The target is a CheY-like chemotaxis protein from Algoriphagus.

Target sequence: MRKIQILLVEDNEGDILLTTEALEALTVQNEIKVVKTGKDAMEYMAQSGRFSEVQLPDLVLLDINLPIKNGIEVLSMIKSQEKTKNIPVIMLTTSSSKSDREAAEKLNANLFISKPSDMYAYEEIVGVIDQFILNQEEVRS

The starting design, a 71-residue minibinder: SPLVARLSRELIPVLRAYPSTTAPLLAGFVAIKLRRVERSTGPVRRANERDAADLMQKSIAVIEEEARRAQ

Folding the sequences together gives this model.
């Protein structure tokens, strides 16, 4: 089974470190790439600029509160582009805004998850992501 | 390991000096890596020691940066 490519879009160094450490507990083999701005995320998904040679991810973990272009704008771009619209996007964010949740749902984000505040919540979120990836593989088989 | 012991001594004062909501979570992940070191031997133990040291160094840097920004 090939490594699942995960793109983490997050600008906060603490959250990057927490998320990447938590994702070590995923049962599926994976590789994580990190971009820290919405502009870099858009270029990564467009395979443009310094990202012209990247492999598109199998999953995007996307924060809303990003510099330059916010995560809702990134989500909209991903879902509007033919080559990326079917790539799953999980919103992983501190935002509890009802309007942000509704916008993400309207744009077909696959899940909307609040960032955990304790270790047990991190374990729970990792389990949700792991099951989501495994369910995607079963549907394709 | 001398490196893991040294970084542990560096981490405790940082946690005490710069409390944040991130610090307890990072300390939790560090504890997991230290348990892997305790439960392993040989080349696997050395790899686990490097993993623990790497996370400790990154955790110290993150916590100190958060503290600077909160001032």
């Amino acid at each position: 089974m090939r490594k699942i490519q995960i793109l983490l879009v997050e600008d906060n160094e603490g959250d990057i470190l927490l998320t990447t450490e938590a994702l070590e507990a995923l049962t599926v083999q994976n590789e994580i790439k990190v971009v820290k701005t919405g502009k870099d995320a858009m270029e990564y998904m467009a395979q443009s600029g310094r990202f012209s040679e990247v492999q598109l991810p199998d999953l995007v973990l996307l924060d809303i509160n990003l510099p330059i272009k916010n995560g809702i704008e990134v989500l909209s771009m991903i879902k509007s582009q033919e080559k990326t619209k079917n790539i799953p996007v999980i919103m992983l964010t501190t935002s509890s805004s009802k309007s942000d949740r509704e916008a993400a749902e309207k744009l077909n984000a696959n899940l909307f998850i609040s960032k955990p505040s304790d270790m047990y919540a991190y374990e729970e979120i990792v389990g949700v992501i792991d099951q989501f990836i495994l369910n995607q593989e079963e549907v394709r088989s | 390991s001398p490196l893991v012991a040294r970084l542990s001594r560096e981490l405790i004062p940082v946690l005490r000096a710069y409390p944040s909501t991130t610090a307890p979570l990072l300390a939790g992940f560090v504890a997991i890596k230290l348990r892997r070191v305790e439960r392993s031997t040989g080349p696997v133990r050395r790899a686990n020691e490097r993993d623990a040291a790497d996370l400790m160094q990154k955790s110290i840097a993150v916590i100190e940066e958060e503290a600077r920004r909160a001032q």

The target site combines hydrophobic and acidic surfaces. Its helices supply the nonpolar L17, L18, A22 and M119, the aromatic Y122, the small G14, and the acidic E13, E21 and E24. Loops add N12, P116, S117 and D118.

On the starting binder, helix 2 sets T22, L25, L26 and F29 against the hydrophobic surface, while K33 and R36 form salt bridges. Helix 3 contributes L55, K58 and V62. Every structure and binding effect described here is computed rather than measured. Each candidate makes replacements in the best binder so far, the incumbent, and is compared with it.

## Candidate 1: L55→Y

L55→Y is classed as reducing predicted affinity. On binder helix 3, leucine rests against target L17 and E21. Tyrosine keeps both contacts and adds a hydrogen bond to the L17 backbone, while elsewhere binder K33 gains packing with target E21 and binder T22 loses target L18. The larger ring may shift the fit at a cost the hydrogen bond cannot repay. The starting design stays.

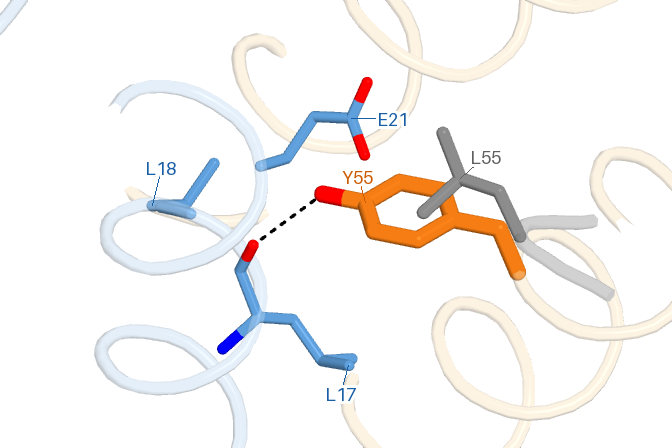
L55→Y beside target L17, L18 and E21, with the old side chain gray, the new one orange and target residues blue. Dashes in these pictures mark polar contacts in a single prediction; the description keeps to bonds found in a majority of the models.

## Candidate 2: P2→S, L11→F, K58→R

The predicted binding outlook for P2→S, L11→F and K58→R is positive. Binder positions 2, in a loop, and 11, in helix 1, make no lasting target contact before or after. Arginine 58 lies against target L17 as lysine did, and binder T22 loses its packing with target L18. These contacts do not explain the gain, and no single replacement can be credited. All three enter the incumbent.

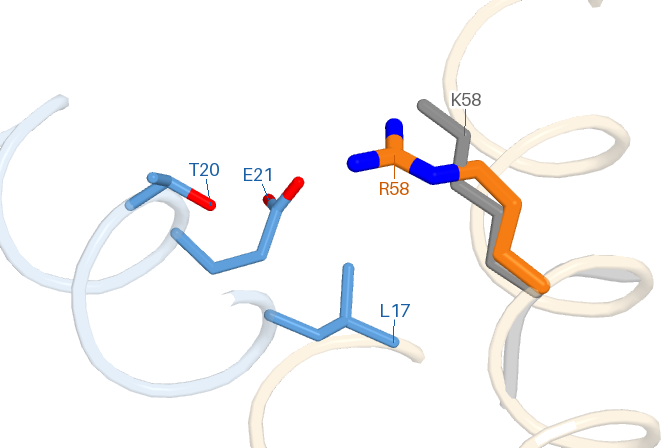
K58→R with target L17, T20 and E21.

## Candidate 3: F29→M

With F29→M introduced, modelled affinity falls sharply. From helix 2, phenylalanine reaches target L18, E21, A22, M119 and Y122. Methionine retains only L18 and A22, although binder T22 regains its contact with L18. A slim, flexible chain apparently cannot span this patch as the broad ring does.

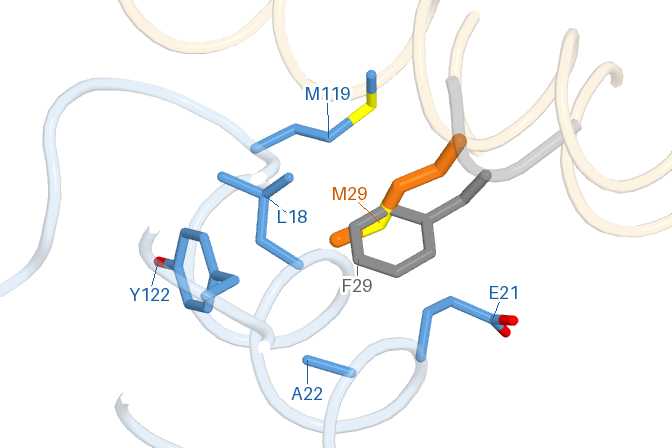
F29→M among target L18, E21, A22, M119 and Y122.

## Candidate 4: F29→Y

Binding after F29→Y is predicted to be weaker. Tyrosine preserves the ring's contacts with target L18, E21, A22 and M119 but loses Y122. The penalty is smaller than for methionine, which suggests that the ring is useful but the added hydroxyl is hard to accommodate.

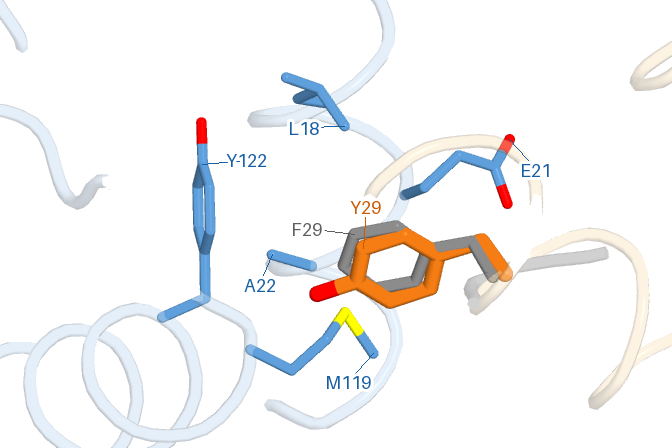
F29→Y among target L18, E21, A22, M119 and Y122.

## Candidate 5: L26→W, F29→I, R58→K

Together, L26→W, F29→I and R58→K are predicted to be strongly affinity-reducing. In the incumbent, L26 meets target L17 and L18, F29 spans the hydrophobic patch, and R58 meets target L17. The candidate has no reliable placement on the target. Extra bulk at 26 and a lost ring at 29 are plausible causes, but their effects cannot be separated.

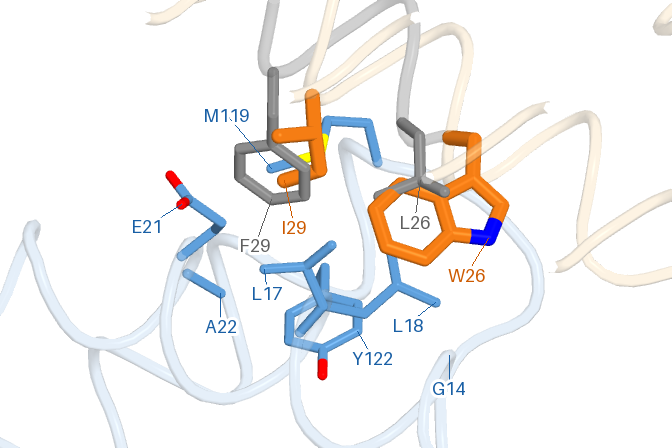
F29→I and L26→W with target residues including L17, L18, M119 and Y122.

## Candidate 6: F29→T, R36→H, R58→W

For F29→T, R36→H and R58→W, the computed binding outlook is very negative. The bound arrangement is again uncertain, so only the old contacts offer clues. Threonine removes the ring at 29, mostly neutral histidine replaces the arginine paired with target E24, and tryptophan adds bulk near target L17. Packing and charge pairing may both suffer.

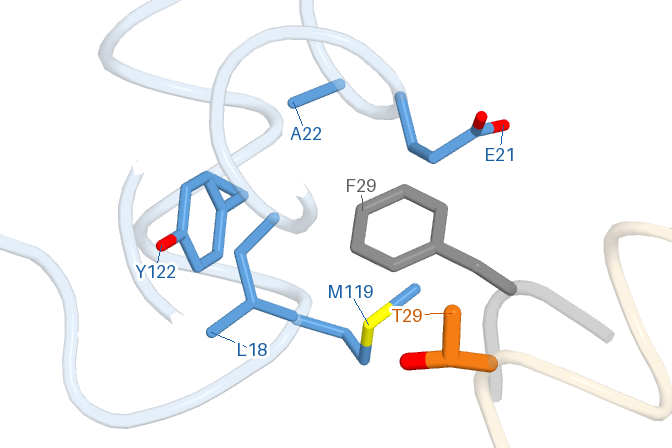
F29→T laid onto the incumbent's pose, with target L18, E21, A22, M119 and Y122.

## Candidate 7: S59→E

Once S59→E is introduced, predicted affinity drops steeply. This helix 3 serine only grazes target L17, yet the glutamate variant cannot be placed with confidence. A longer, charged side chain may be unwelcome beside that leucine. A residue can make little contact and still be hard to replace.

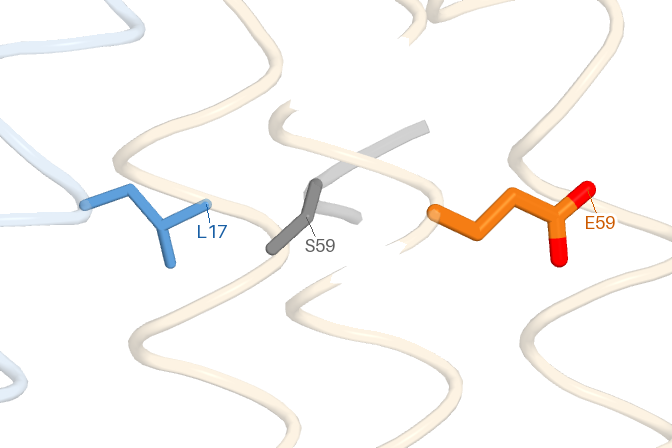
S59→E laid onto the incumbent's pose, beside target L17.

## Candidate 8: S8→A, D51→E, R58→K

Modelled binding after S8→A, D51→E and R58→K is about the same. Position 8, in binder helix 1, has no regular target contact in either form. On helix 3, D51 has none either, but the longer glutamate brings its negative charge near target E24. Lysine 58 keeps arginine's contact with target L17. The effects may be small or may cancel, and the incumbent is retained.

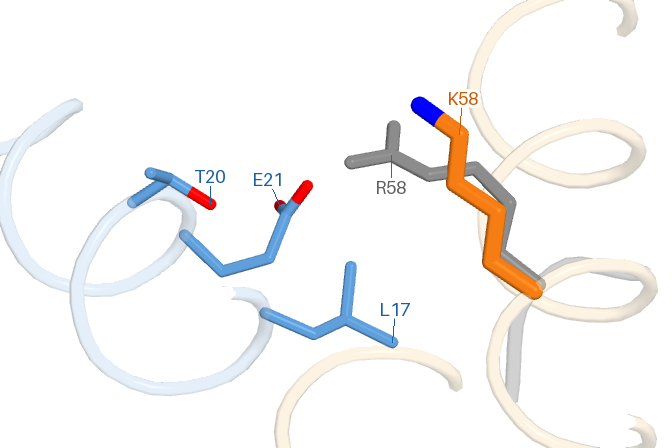
R58→K with target L17, T20 and E21.

## Candidate 9: R36→F

R36→F is classed as greatly reducing predicted affinity. The helix 2 arginine forms a salt bridge with target E24, whereas phenylalanine finds no stable partner. Because this replacement stands alone, it suggests that the charge pair matters and that a hydrophobic ring offers little at this acidic spot.

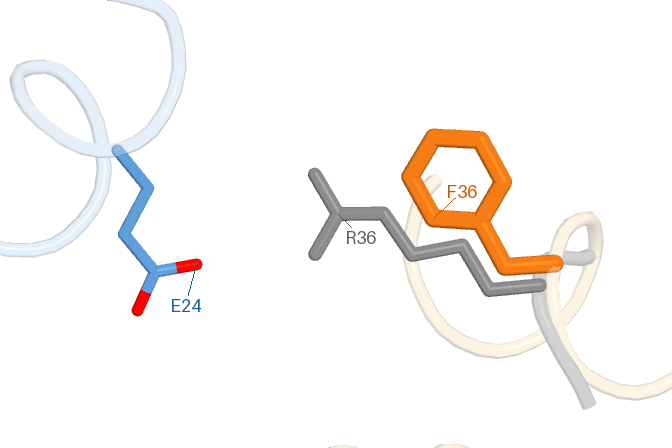
R36→F beside target E24.

## Candidate 10: E66→F

The modelled binding outlook for E66→F is negative. The helix 3 glutamate just brushes target G14. Phenylalanine makes no sustained contact, and binder V62 also loses its packing against G14. The replacement may disturb how this end of the helix sits.

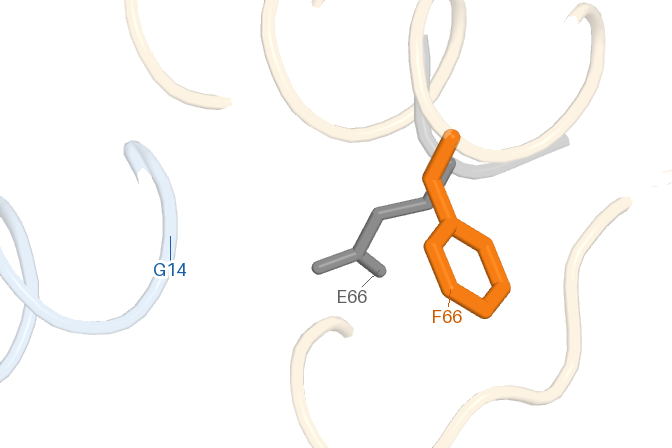
E66→F with target G14.

## Candidate 11: P24→R

With P24→R introduced, predicted affinity rises. The helix 2 proline has no lasting target contact, while arginine makes a hydrogen bond to the backbone of target S117. This link to the loop probably helps. Removing proline, which lacks the backbone hydrogen used in helical bonding, could also contribute. R24 joins the incumbent.

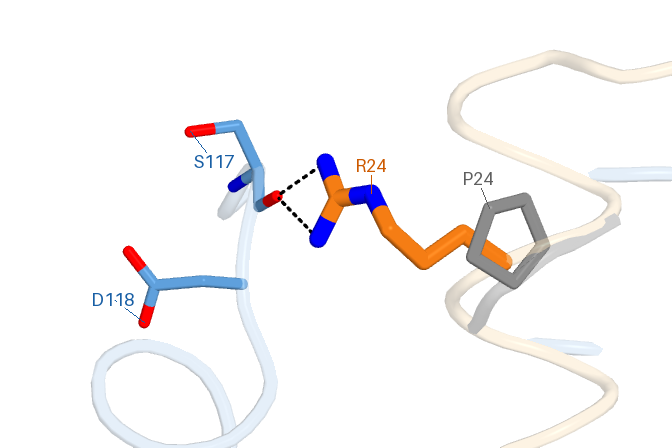
P24→R with target S117 and D118.

## Candidate 12: R24→A, L26→R, R58→Y

Binding after R24→A, L26→R and R58→Y is expected to be far weaker. No trustworthy bound arrangement emerges. Alanine removes the side chain that reaches target S117, arginine puts a charge where leucine met target L17 and L18, and tyrosine changes another neighbour of L17. Burying that charge could be costly, though its effect is not isolated.

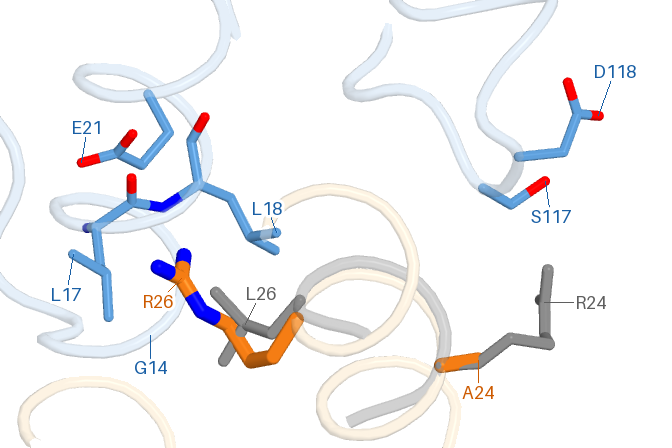
R24→A and L26→R laid onto the incumbent's pose, with target residues including L17, L18 and S117.

## Candidate 13: L26→F, I32→R, E66→H

The combination of L26→F, I32→R and E66→H is predicted to be affinity-reducing. Phenylalanine 26 keeps target L17 and L18 and adds G14. On helix 2, arginine 32 settles against target M119, which isoleucine only skimmed, while binder L25 loses M119. Histidine 66 gives up glutamate's faint contacts with target N12 and G14. The new packing may come at the expense of a better existing fit.

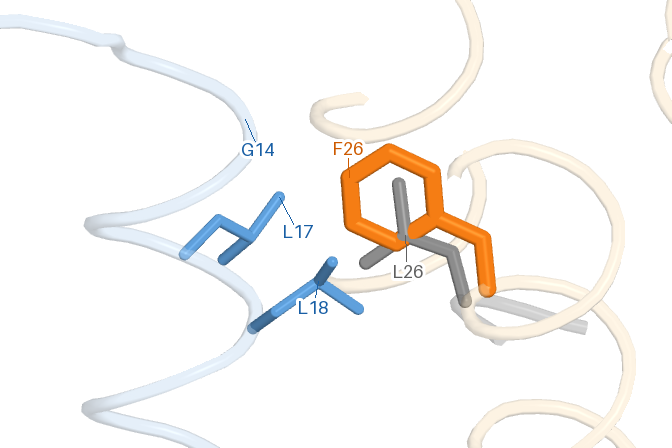
L26→F with target G14, L17 and L18.

## Candidate 14: R58→E

The predicted binding outlook for R58→E is roughly neutral. Glutamate lies against target L17 as arginine does, despite bringing a like charge near target E21. Tolerance of a charge reversal suggests that the contact relies mainly on the side chain's carbon stem. It also cautions against crediting arginine for the gain in candidate 2. The incumbent keeps R58.

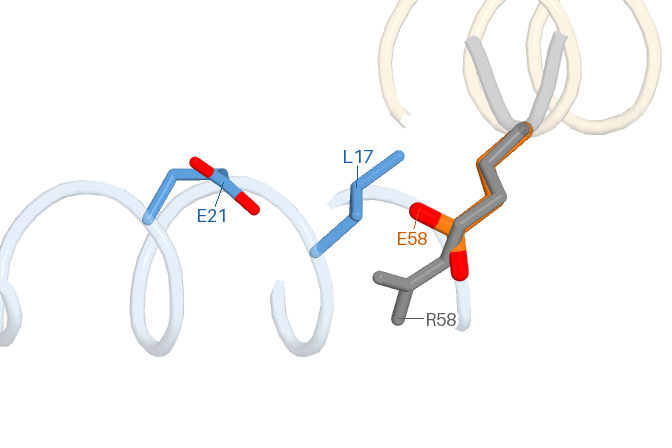
R58→E with target L17 and E21.

## Candidate 15: I32→R, L55→E, V62→R

With I32→R, L55→E and V62→R in place, computed affinity falls a long way. The binder sits differently: position 55 loses target L17 and E21, position 62 loses target E13, and the light contact at 32 moves from target M119 to E21. Making these hydrophobic residues charged may undo the seating of helix 3, but the blame cannot be divided.

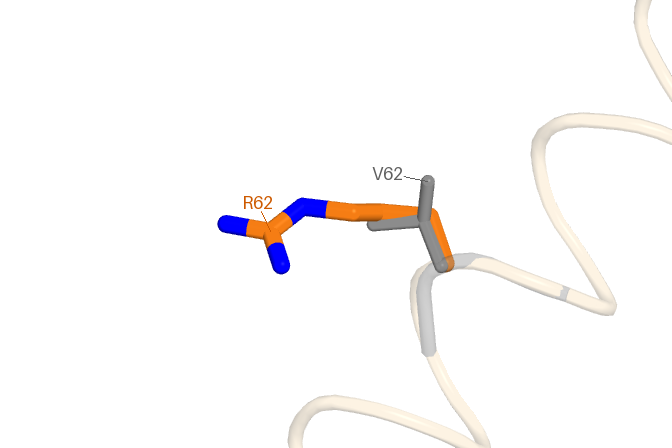
V62→R with the old binder laid onto the new pose, where no target residue is close enough to be drawn.

## Candidate 16: T22→K, K33→E, R36→K

Predicted binding after T22→K, K33→E and R36→K is much weaker. In the incumbent, T22 lightly meets target G14 and L18, K33 pairs with target E21 and E24, and R36 also pairs with E24. The candidate's placement is unresolved. Repulsion between glutamate 33 and the target's acids is a reasonable suspect, although either new lysine could contribute.

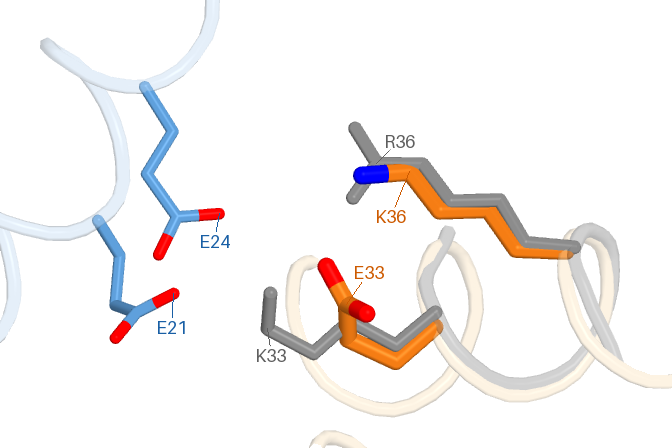
K33→E and R36→K laid onto the incumbent's pose, with target E21 and E24.

## Candidate 17: L26→F

On its own, L26→F is classed as strongly reducing modelled affinity. The ring retains leucine's contacts with target L17 and L18 and adds G14, so lost contacts do not explain the result. Crowding is one possibility. Candidate 13 carries the same replacement with a smaller penalty, hinting that its other changes partly compensate.

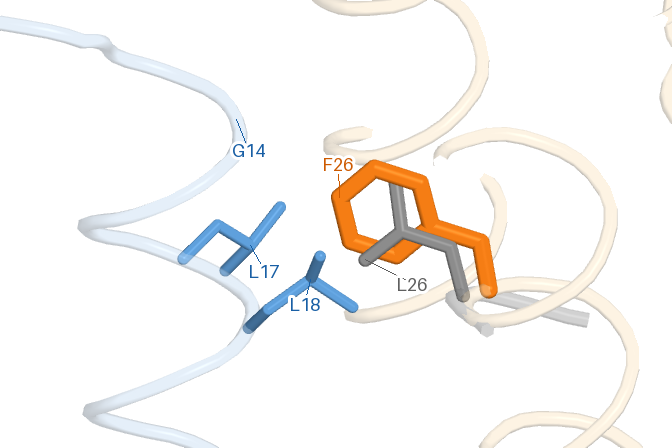
L26→F beside target G14, L17 and L18.

## The resulting design and its interface

The best design is candidate 11, which carries P2→S, L11→F, P24→R and K58→R and is predicted to bind far better than the start, with a confidently modelled interface.

Final sequence: SSLVARLSREFIPVLRAYPSTTARLLAGFVAIKLRRVERSTGPVRRANERDAADLMQRSIAVIEEEARRAQ

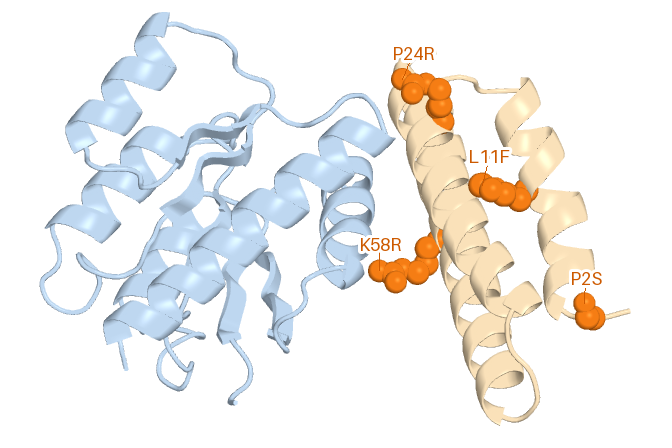
The final complex, with the target pale blue, the binder pale orange and side chains that differ from the start as orange spheres.

The predictions favor a hydrophobic centre on binder helix 2. F29 spans target L18, E21, A22, M119 and Y122, and outperforms both methionine and tyrosine. L26 suits target L17 and L18 better than phenylalanine does. Binder L25, never replaced, links target L18 with S117, D118, M119 and Y122.

Around this centre, the favored design has positive side chains facing the target's acids: K33 toward E21 and E24, and R36 toward E24. The evidence for R36 is more direct, since K33 changes only in combination. At the target loop, the predictions prefer arginine over proline at binder position 24, where it bonds to the S117 backbone while binder T21 rests against the same residue.

On binder helix 3, they favor keeping L55 against target L17 and E21, V62 against target E13, and the small serine at 59, while position 58 tolerates long side chains of either charge. They argue against aromatic replacements at 26, 36, 55 and 66, against glutamate at 59 and, less certainly, against putting charges into the binder's hydrophobic contacts or an acid at 33.